# Design review: a nanobody against a Pseudonocardiaceae peptidase S24-like protein

The starting design is a 125-residue nanobody modelled against a peptidase S24-like protein from Pseudonocardiaceae, with all three CDR loops resting on target strands and adjoining loops.

Target sequence, possibly a single domain: MKSLGRWPWRRLLVRGPSMVPTLRDRDVVLLRLRGSVRQGDVALVRWAQRPGQLSVKRALRRDGDGWHVEGDNAFGSTDSRELGPAEVLGVIRWRLWPKPGRLR

Starting design: EVQLVESGGRLVRTGGSLRLSCAASGYTFSIYAMGWFRQAPGKEREVVAAISAAVDVTWYADSVKGRFTISRDNAKNTVYLQMNSLKPEDTAVYYCARDDPGVANFNRRSNYAYWGQGTQVTVSS

Predicted structure:
């Protein structure tokens, strides 16, 4: 804990339904900061036009300096289909609570 | 049981600086966004600055951009507002707030469920 600023792992609370069924509202996940994102990873992202918003989405393909990302929920996600490419802030591969497990 | 306690508000001269602190307790501080809001007499409470959980992404209202800095210290469960180049129009009661759970829009007042009691900042000529 003394090196927390250099430690790349963070707990993150998921909000909203856009990643259902992969992640649900109030799931706690493990975020790796600045990790290499790969096609198919779940990621924490932002859009420049939405500066007060962070989102959890699936990274589907590179798009310029960012990534085209989409929510897993077939019935509702505001994502790159509307907003264009997103900046990836970190990668999420594990849910910690309530049901610990690897995402996929 | 969630408690937010602001401190540091006082009278300062135009052009001066001031740092506000907000001590948080009763919840897992590090996974929630935090915001500073202000309310001048006769006006609605407005968001001034906000900081996300986890990644410390910040947002500022246009009226304070470049002058104010929000930061957090998760080890101390504290969020700060460093206020520089203060103007008379910054006079207000400043409130610390914690968002409702999630990583959604952390710059919207409606996403904040828990509030401190406020600290008065007065900027004189």
């Amino acid at each position: 804990m003394k090196s927390l600023g250099r430690w790349p792992w963070r707990r993150l609370l998921v909000r909203g339904p856009s990643m259902v069924p992969t992640l649900r509202d109030r799931d706690v996940v493990l975020l790796r900061l600045r990790g290499s994102v790969r096609q198919g990873d779940v990621a924490l992202v932002r859009w420049a036009q939405r500066p007060g918003q962070l989102s959890v989405k699936r990274a589907l393909r590179r798009d310029g300096d960012g990534w085209h990302v989409e929510g897993d929920n077939a019935f509702g996600s505001t994502d790159s289909r509307e907003l264009g490419p997103a900046e990836v802030l970190g990668v999420i591969r594990w849910r910690l609570w309530p049901k610990p497990g690897r995402l996929r | 049981e969630v408690q937010l306690v602001e401190s540091g508000g006082r009278l300062v001269r135009t052009g001066g600086s001031l740092r506000l602190s907000c001590a948080a307790s009763g919840y897992t501080f590090s996974i929630y966004a935090m915001g500073w809001f202000r309310q001048a007499p006769g006006k609605e409470r407005e968001v001034v600055a906000a900081i996300s959980a986890a990644v410390d992404v910040t947002w500022y209202a246009d009226s304070v951009k470049g002058r104010f800095t929000i930061s957090r210290d998760n080890a101390k469960n504290t969020v700060y507002l460093q206020m520089n180049s203060l103007k008379p129009e910054d006079t207000a009661v400043y409130y610390c707030a914690r968002d409702d759970p999630g990583v959604a829009n952390f710059n919207r007042r409606s996403n904040y469920a828990y509030w401190g009691q406020g600290t008065q900042v007065t900027v004189s000529s």

Numbering is sequential along each chain and follows no antibody scheme. In CDR1, binder I31 and Y32 lie against target R11 and L13. In CDR2, binder A54 meets target R10, V55 meets target L44, and W59 covers target P51 and G52. In CDR3, binder V103 and F106 form backbone hydrogen bonds with target L54 and G52, while binder A104 and N111 contact target R15.

All structures and effects on binding here are computed from a predicted interface, and none is measured. Each variant is built on and compared with the best design so far, called the template.

## V57W

The predicted verdict on V57W is much weaker binding. Binder V57, in CDR2, only grazes target R46, P51 and L54, and with tryptophan there the nanobody cannot be placed reliably. Light contact probably does not mean room for an indole ring. The starting design remains the template.

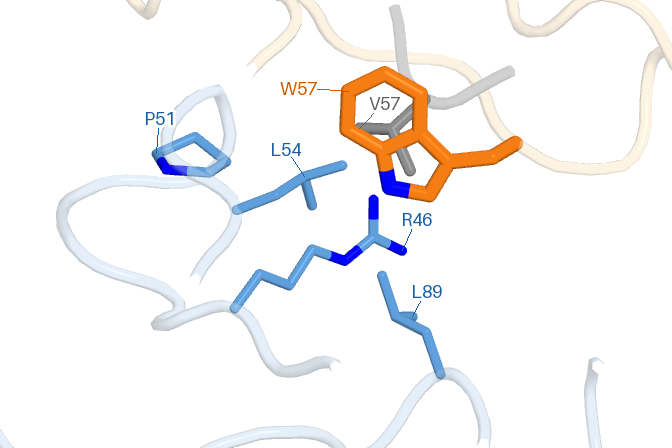
V57W is shown near target R46, P51, L54 and L89, with the old side chain gray, the new one orange and target residues blue. Only one of the repeated predictions is pictured each time, with dashes for its possible hydrogen bonds; some don't hold up in repeat predictions, and the text doesn't count them.

## S30Q/N111Y

S30Q/N111Y is predicted to make a far looser binder. Binder S30 in CDR1 brushes target R11, and binder N111 in CDR3 hydrogen-bonds to target R15. The variant has no dependable pose. Losing that bond could matter, but the two substitutions cannot be separated, and neither is kept.

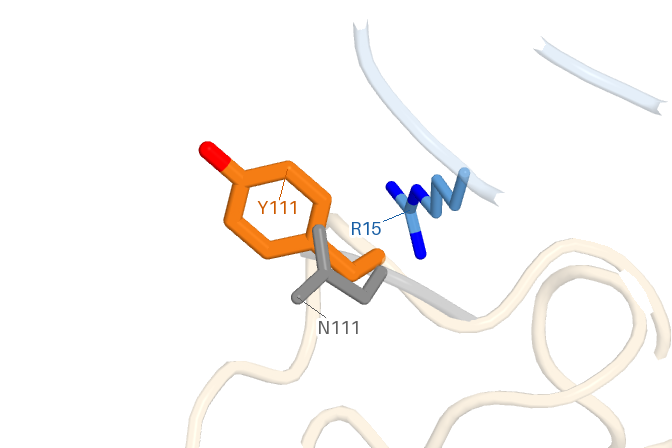
N111Y is laid onto the earlier design's pose beside target R15.

## F106Y

F106Y sharply weakens predicted affinity. Binder F106 lies along target G52, Q53 and L54, its backbone bonded to that of G52. Tyrosine adds only a hydroxyl, yet the binding arrangement becomes uncertain, perhaps because the polar group finds no room or partner. The template stands.

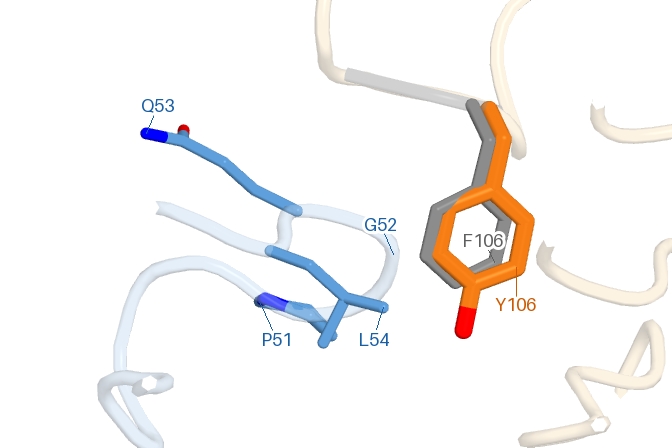
F106Y is shown with target P51, G52, Q53 and L54.

## A54I

What A54I does to modelled binding is reduce it greatly. Binder A54 sits against target R10 and hydrogen-bonds to it through the binder backbone. No convincing complex emerges with isoleucine, whose branched bulk may prevent so close an approach. Alanine stays.

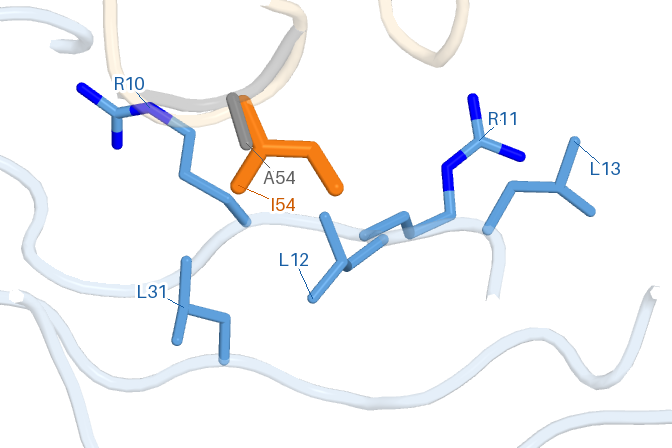
A54I is laid onto the earlier design's pose near target R10, R11, L12, L13 and L31.

## N105W

For N105W, the computed verdict is improved binding. Binder N105 in CDR3 touches only target Q53, whereas tryptophan spreads across target R50, G52 and Q53.

Elsewhere, binder D99 gains a salt bridge with target R15, and binder G102 a backbone hydrogen bond to target D25. Binder A54 loses its bond to target R10, and binder V103 loses its contact with target L12 and its backbone bond with target L54. Tryptophan seems to suit the site better than asparagine, but with so much shifting, its wider reach need not be the reason. N105W joins the template.

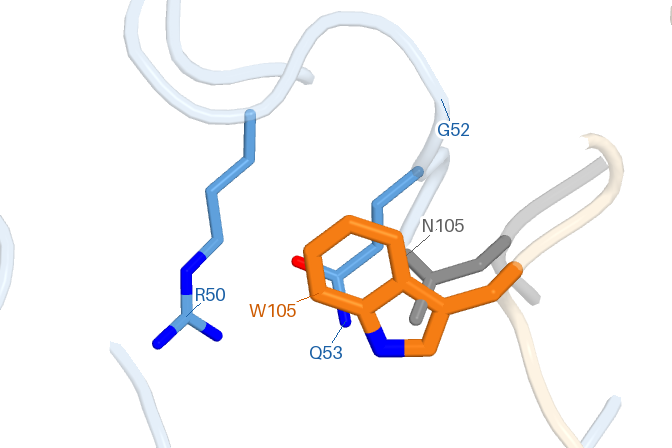
N105W is shown with target R50, G52 and Q53.

## V57W alongside W105

V57W is expected to make the new template bind far more loosely. Binder V57 now rests against target L54, and tryptophan again leaves the complex unresolved. The same result in both backgrounds suggests limited space, and valine is retained.

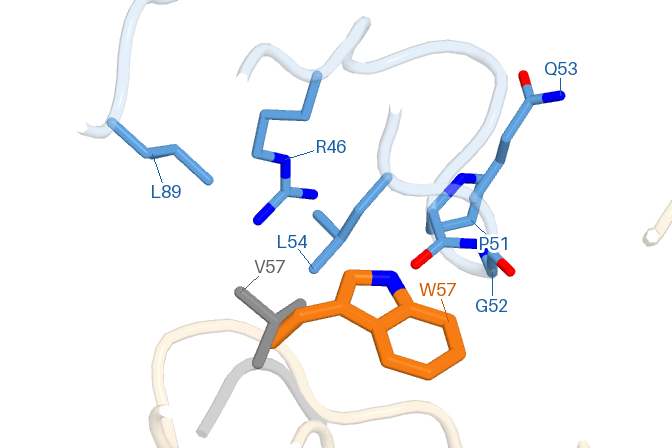
V57W is laid onto the earlier design's pose near target R46, P51 to L54, and L89.

## F106W

F106W greatly lowers predicted affinity. In this template, binder F106 contacts target G52 and Q53 and keeps its backbone bond with G52. Tryptophan yields no trustworthy placement. Together with the tyrosine result, this suggests that ring size and polarity matter beyond aromatic character. Phenylalanine stays.

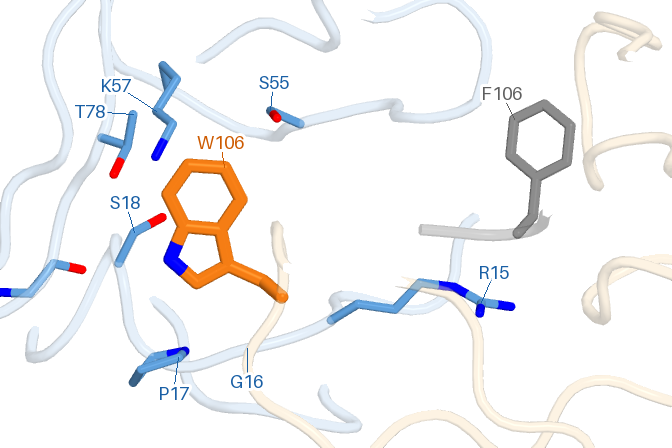
F106W is laid onto the earlier design's pose, with target residues including R15, P17, S55 and K57.

## I31L/P101V

The modelled effect of I31L/P101V is a large improvement in binding. In CDR1, leucine keeps isoleucine's contact with target R11 and trades target L13 for L12. In CDR3, proline lies against target L13 and R26, while valine only skims target R15.

Binder D100 gains a backbone hydrogen bond to target R15, and binder V103 recovers target L12 and its backbone bond with target L54. The links from binder V57, D99 and G102 to target L54, R15 and D25, respectively, fall away. Removing proline may free CDR3 to settle differently, but neither substitution is tested alone. Both are carried forward.

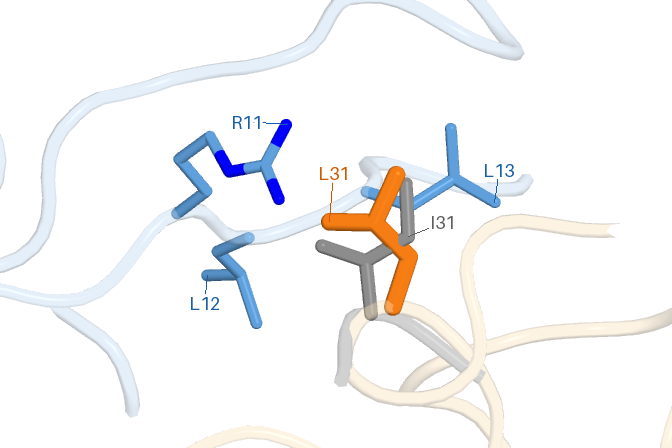
I31L is shown with target R11, L12 and L13.

## D100R/V101P

The prediction for D100R/V101P is much poorer binding. Binder D100 has a salt bridge with target R26 as well as its backbone bond to target R15, which binder V101 just reaches. The variant finds no reliable pose. Arginine may be repelled by these target arginines, and proline may stiffen the loop, but their shares are unknown. The template is unchanged.

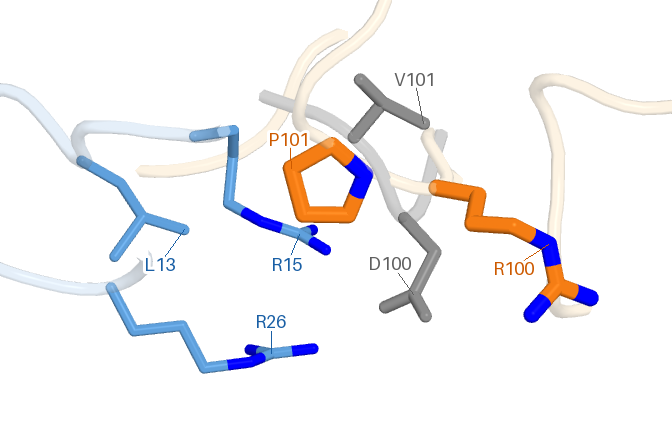
D100R and V101P are laid onto the earlier design's pose near target L13, R15 and R26.

## A104G

A104G is predicted to give a tighter binder. Alanine and glycine at this CDR3 position both form a backbone hydrogen bond with target L54. The difference appears next door, where binder V103 switches its backbone bond from target L54 to L13 and gains contact with target S55. Glycine's small size and flexibility plausibly let the loop pair with both target segments. A104G enters the template.

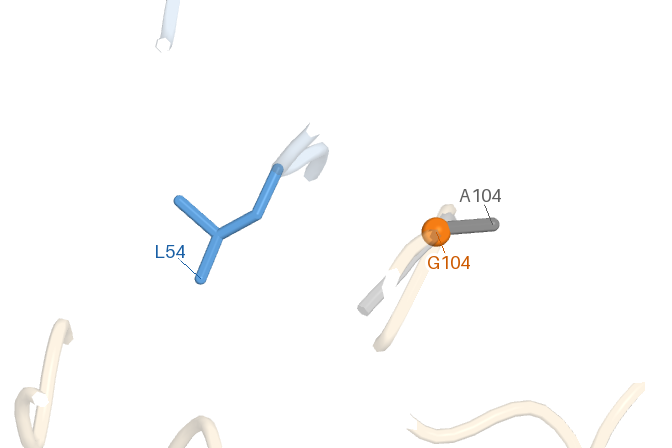
A104G is shown beside target L54.

## T28V

T28V leaves predicted affinity about as it is. Threonine and the similarly shaped valine both make only glancing contact with target R11, so the hydroxyl seems to matter little at this edge of CDR1. The template keeps threonine.

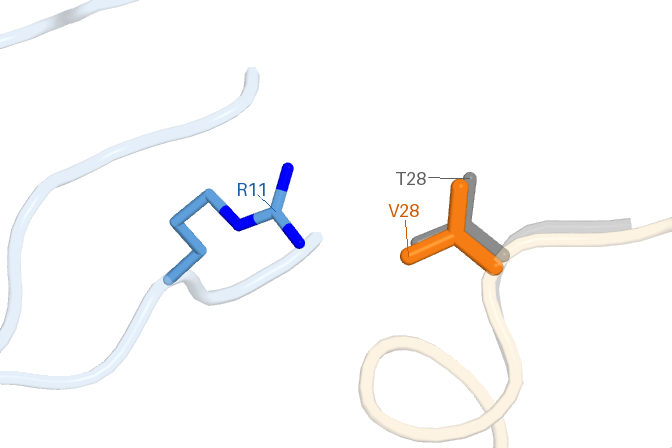
T28V is shown beside target R11.

## N107F

What N107F does to computed binding is reduce it. Either residue at this CDR3 position rests on target G52, so the ring adds no new partner. Meanwhile, binder V103 loses its backbone bond with target L13 and its contact with target L44, and binder F106 leaves target Q53. The added bulk may displace the loop. N107F is dropped.

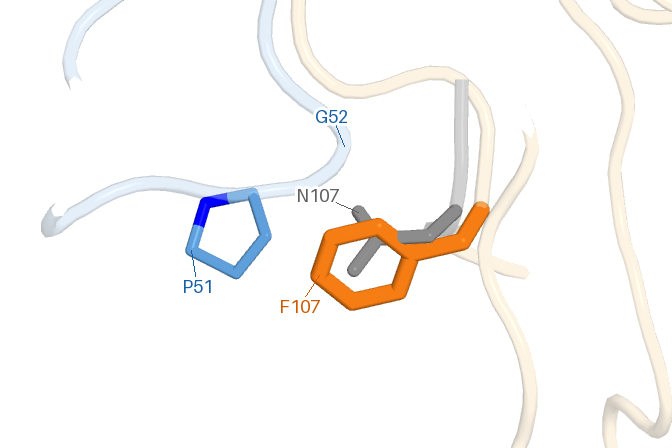
N107F is shown with target P51 and G52.

## L31D

The modelled verdict on L31D is weaker binding. Binder L31 lies against target R11 and L12, whereas aspartate forms a salt bridge with target R11 and touches target L13. Binder T28 gains contact with target R11, and binder V101 loses contact with target R15. The salt bridge apparently fails to repay the loss of nonpolar packing and the cost of stripping water from a charge. Leucine stays.

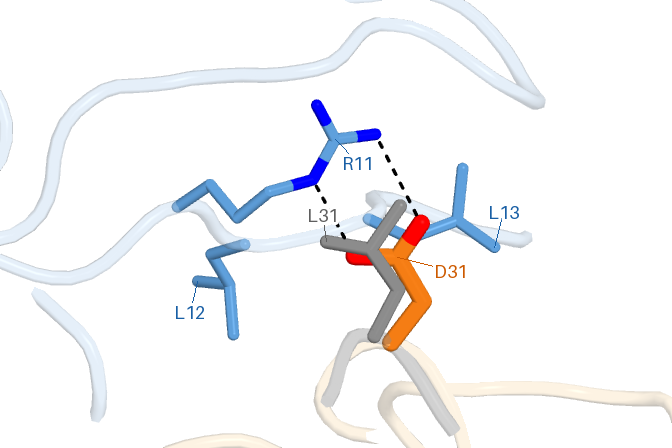
L31D is shown with target R11, L12 and L13.

## D100T/G104Q

D100T/G104Q is expected to make a looser binder. Threonine keeps the backbone bond to target R15 but removes a negative charge. Glutamine keeps the backbone bond with target L54, and it also leans on target R15 and hydrogen-bonds to its backbone.

However, binder V101 loses target R15, and binder V103 loses target S55 and its bond with target L13. Those V103 contacts arrived with glycine, which hints at a cost of glutamine, though threonine may contribute. Neither is kept.

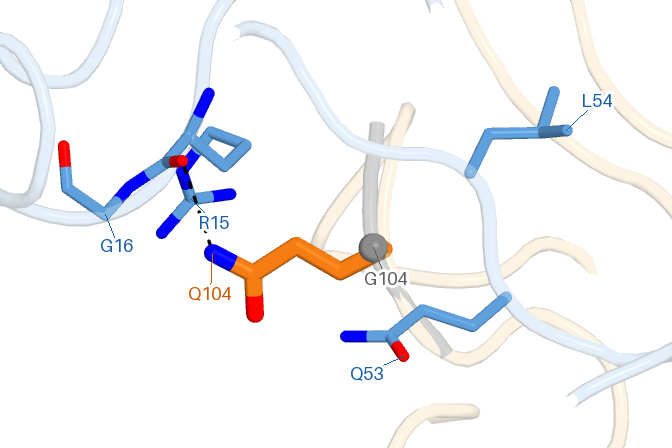
G104Q is shown with target R15, G16, Q53 and L54.

## V103L/W105N

V103L/W105N weakens predicted affinity. Binder V103 nestles among target L12, L44, L54, S55 and V56. Leucine keeps the target leucines but loses S55, V56 and the backbone bond with target L13. At binder position 105, asparagine retains only target Q53. Binder V57 gains target L54, while binder V101 loses target R15. A poorer fit of leucine, the return of asparagine or both could be responsible. The template stands.

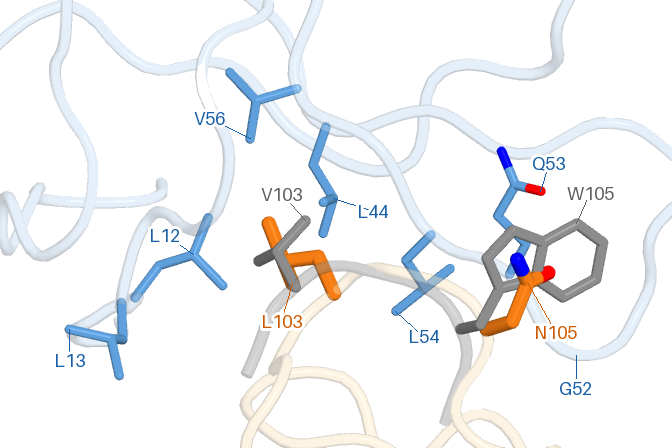
V103L and W105N are shown with target L12, L13, L44, G52, Q53, L54 and V56.

## F106V

The computed effect of F106V is a steep loss of binding. Valine keeps the contact and backbone bond with target G52 but no longer reaches target Q53 or L54. Binder V103 also loses target L44, S55 and its bond with target L13, suggesting that the phenyl ring helps seat the neighbouring stretch of CDR3. Phenylalanine is retained.

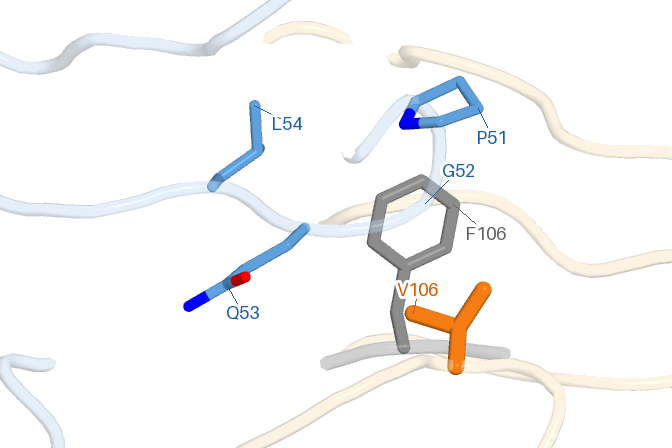
F106V is shown with target P51, G52, Q53 and L54.

## V57I

For V57I, predicted binding holds about steady. Like valine, isoleucine only brushes target R46, P51, L54 and L89. The site appears to accept an extra carbon without benefiting from it, so valine stays.

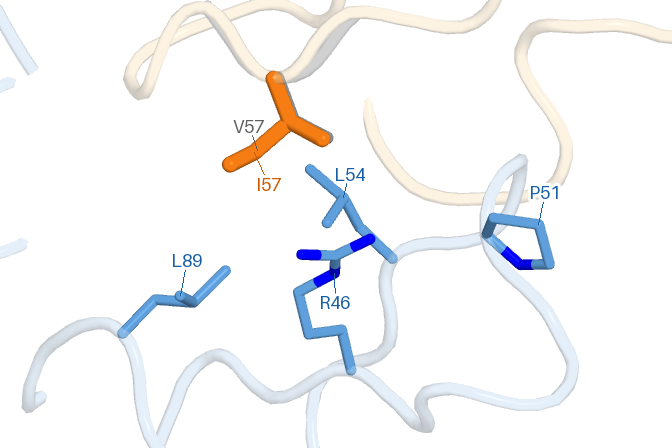
V57I is shown with target R46, P51, L54 and L89.

## W105T

W105T is predicted to make the binder neither appreciably tighter nor looser. Tryptophan covers target R50, G52 and Q53, while threonine merely grazes the last two. The contacts do not explain why this costs so little. The template keeps tryptophan.

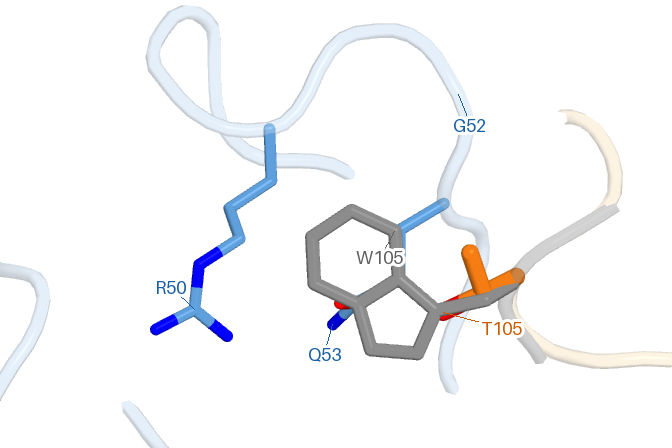
W105T is shown with target R50, G52 and Q53.

## I31L/P101V/A104G/W105 substitutions combined

The best design overall carries I31L/P101V/A104G/N105W. Its interface is confidently modelled, and its predicted binding is far better than that of the start.

Final design: EVQLVESGGRLVRTGGSLRLSCAASGYTFSLYAMGWFRQAPGKEREVVAAISAAVDVTWYADSVKGRFTISRDNAKNTVYLQMNSLKPEDTAVYYCARDDVGVGWFNRRSNYAYWGQGTQVTVSS

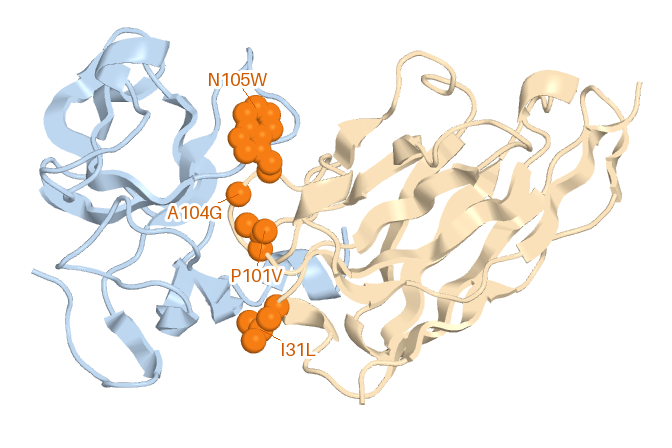
The final complex is shown with the target pale blue, the binder pale orange and side chains that differ from the start as orange spheres.

The predictions favor a CDR3 that pairs its backbone with the target's, through binder V103 to target L13, G104 to target L54, and F106 to target G52. They prefer compact valine among the target's leucines at binder position 103, glycine at 104 and, most clearly, phenylalanine at 106. Tryptophan and threonine serve about equally at 105. Leucine is favored over aspartate at 31, while the support for V103, V101 and acidic D100 comes from paired substitutions. Binder Y32, V55 and W59 add nonpolar contact but are untested.

The predictions disfavor bulky replacements at binder positions 54, 57 and 107, and a salt bridge bought at the expense of leucine at 31. They also advise against the pairs S30Q/N111Y and D100R/V101P, and against substitutions that pull binder V103 away from the backbone of target L13.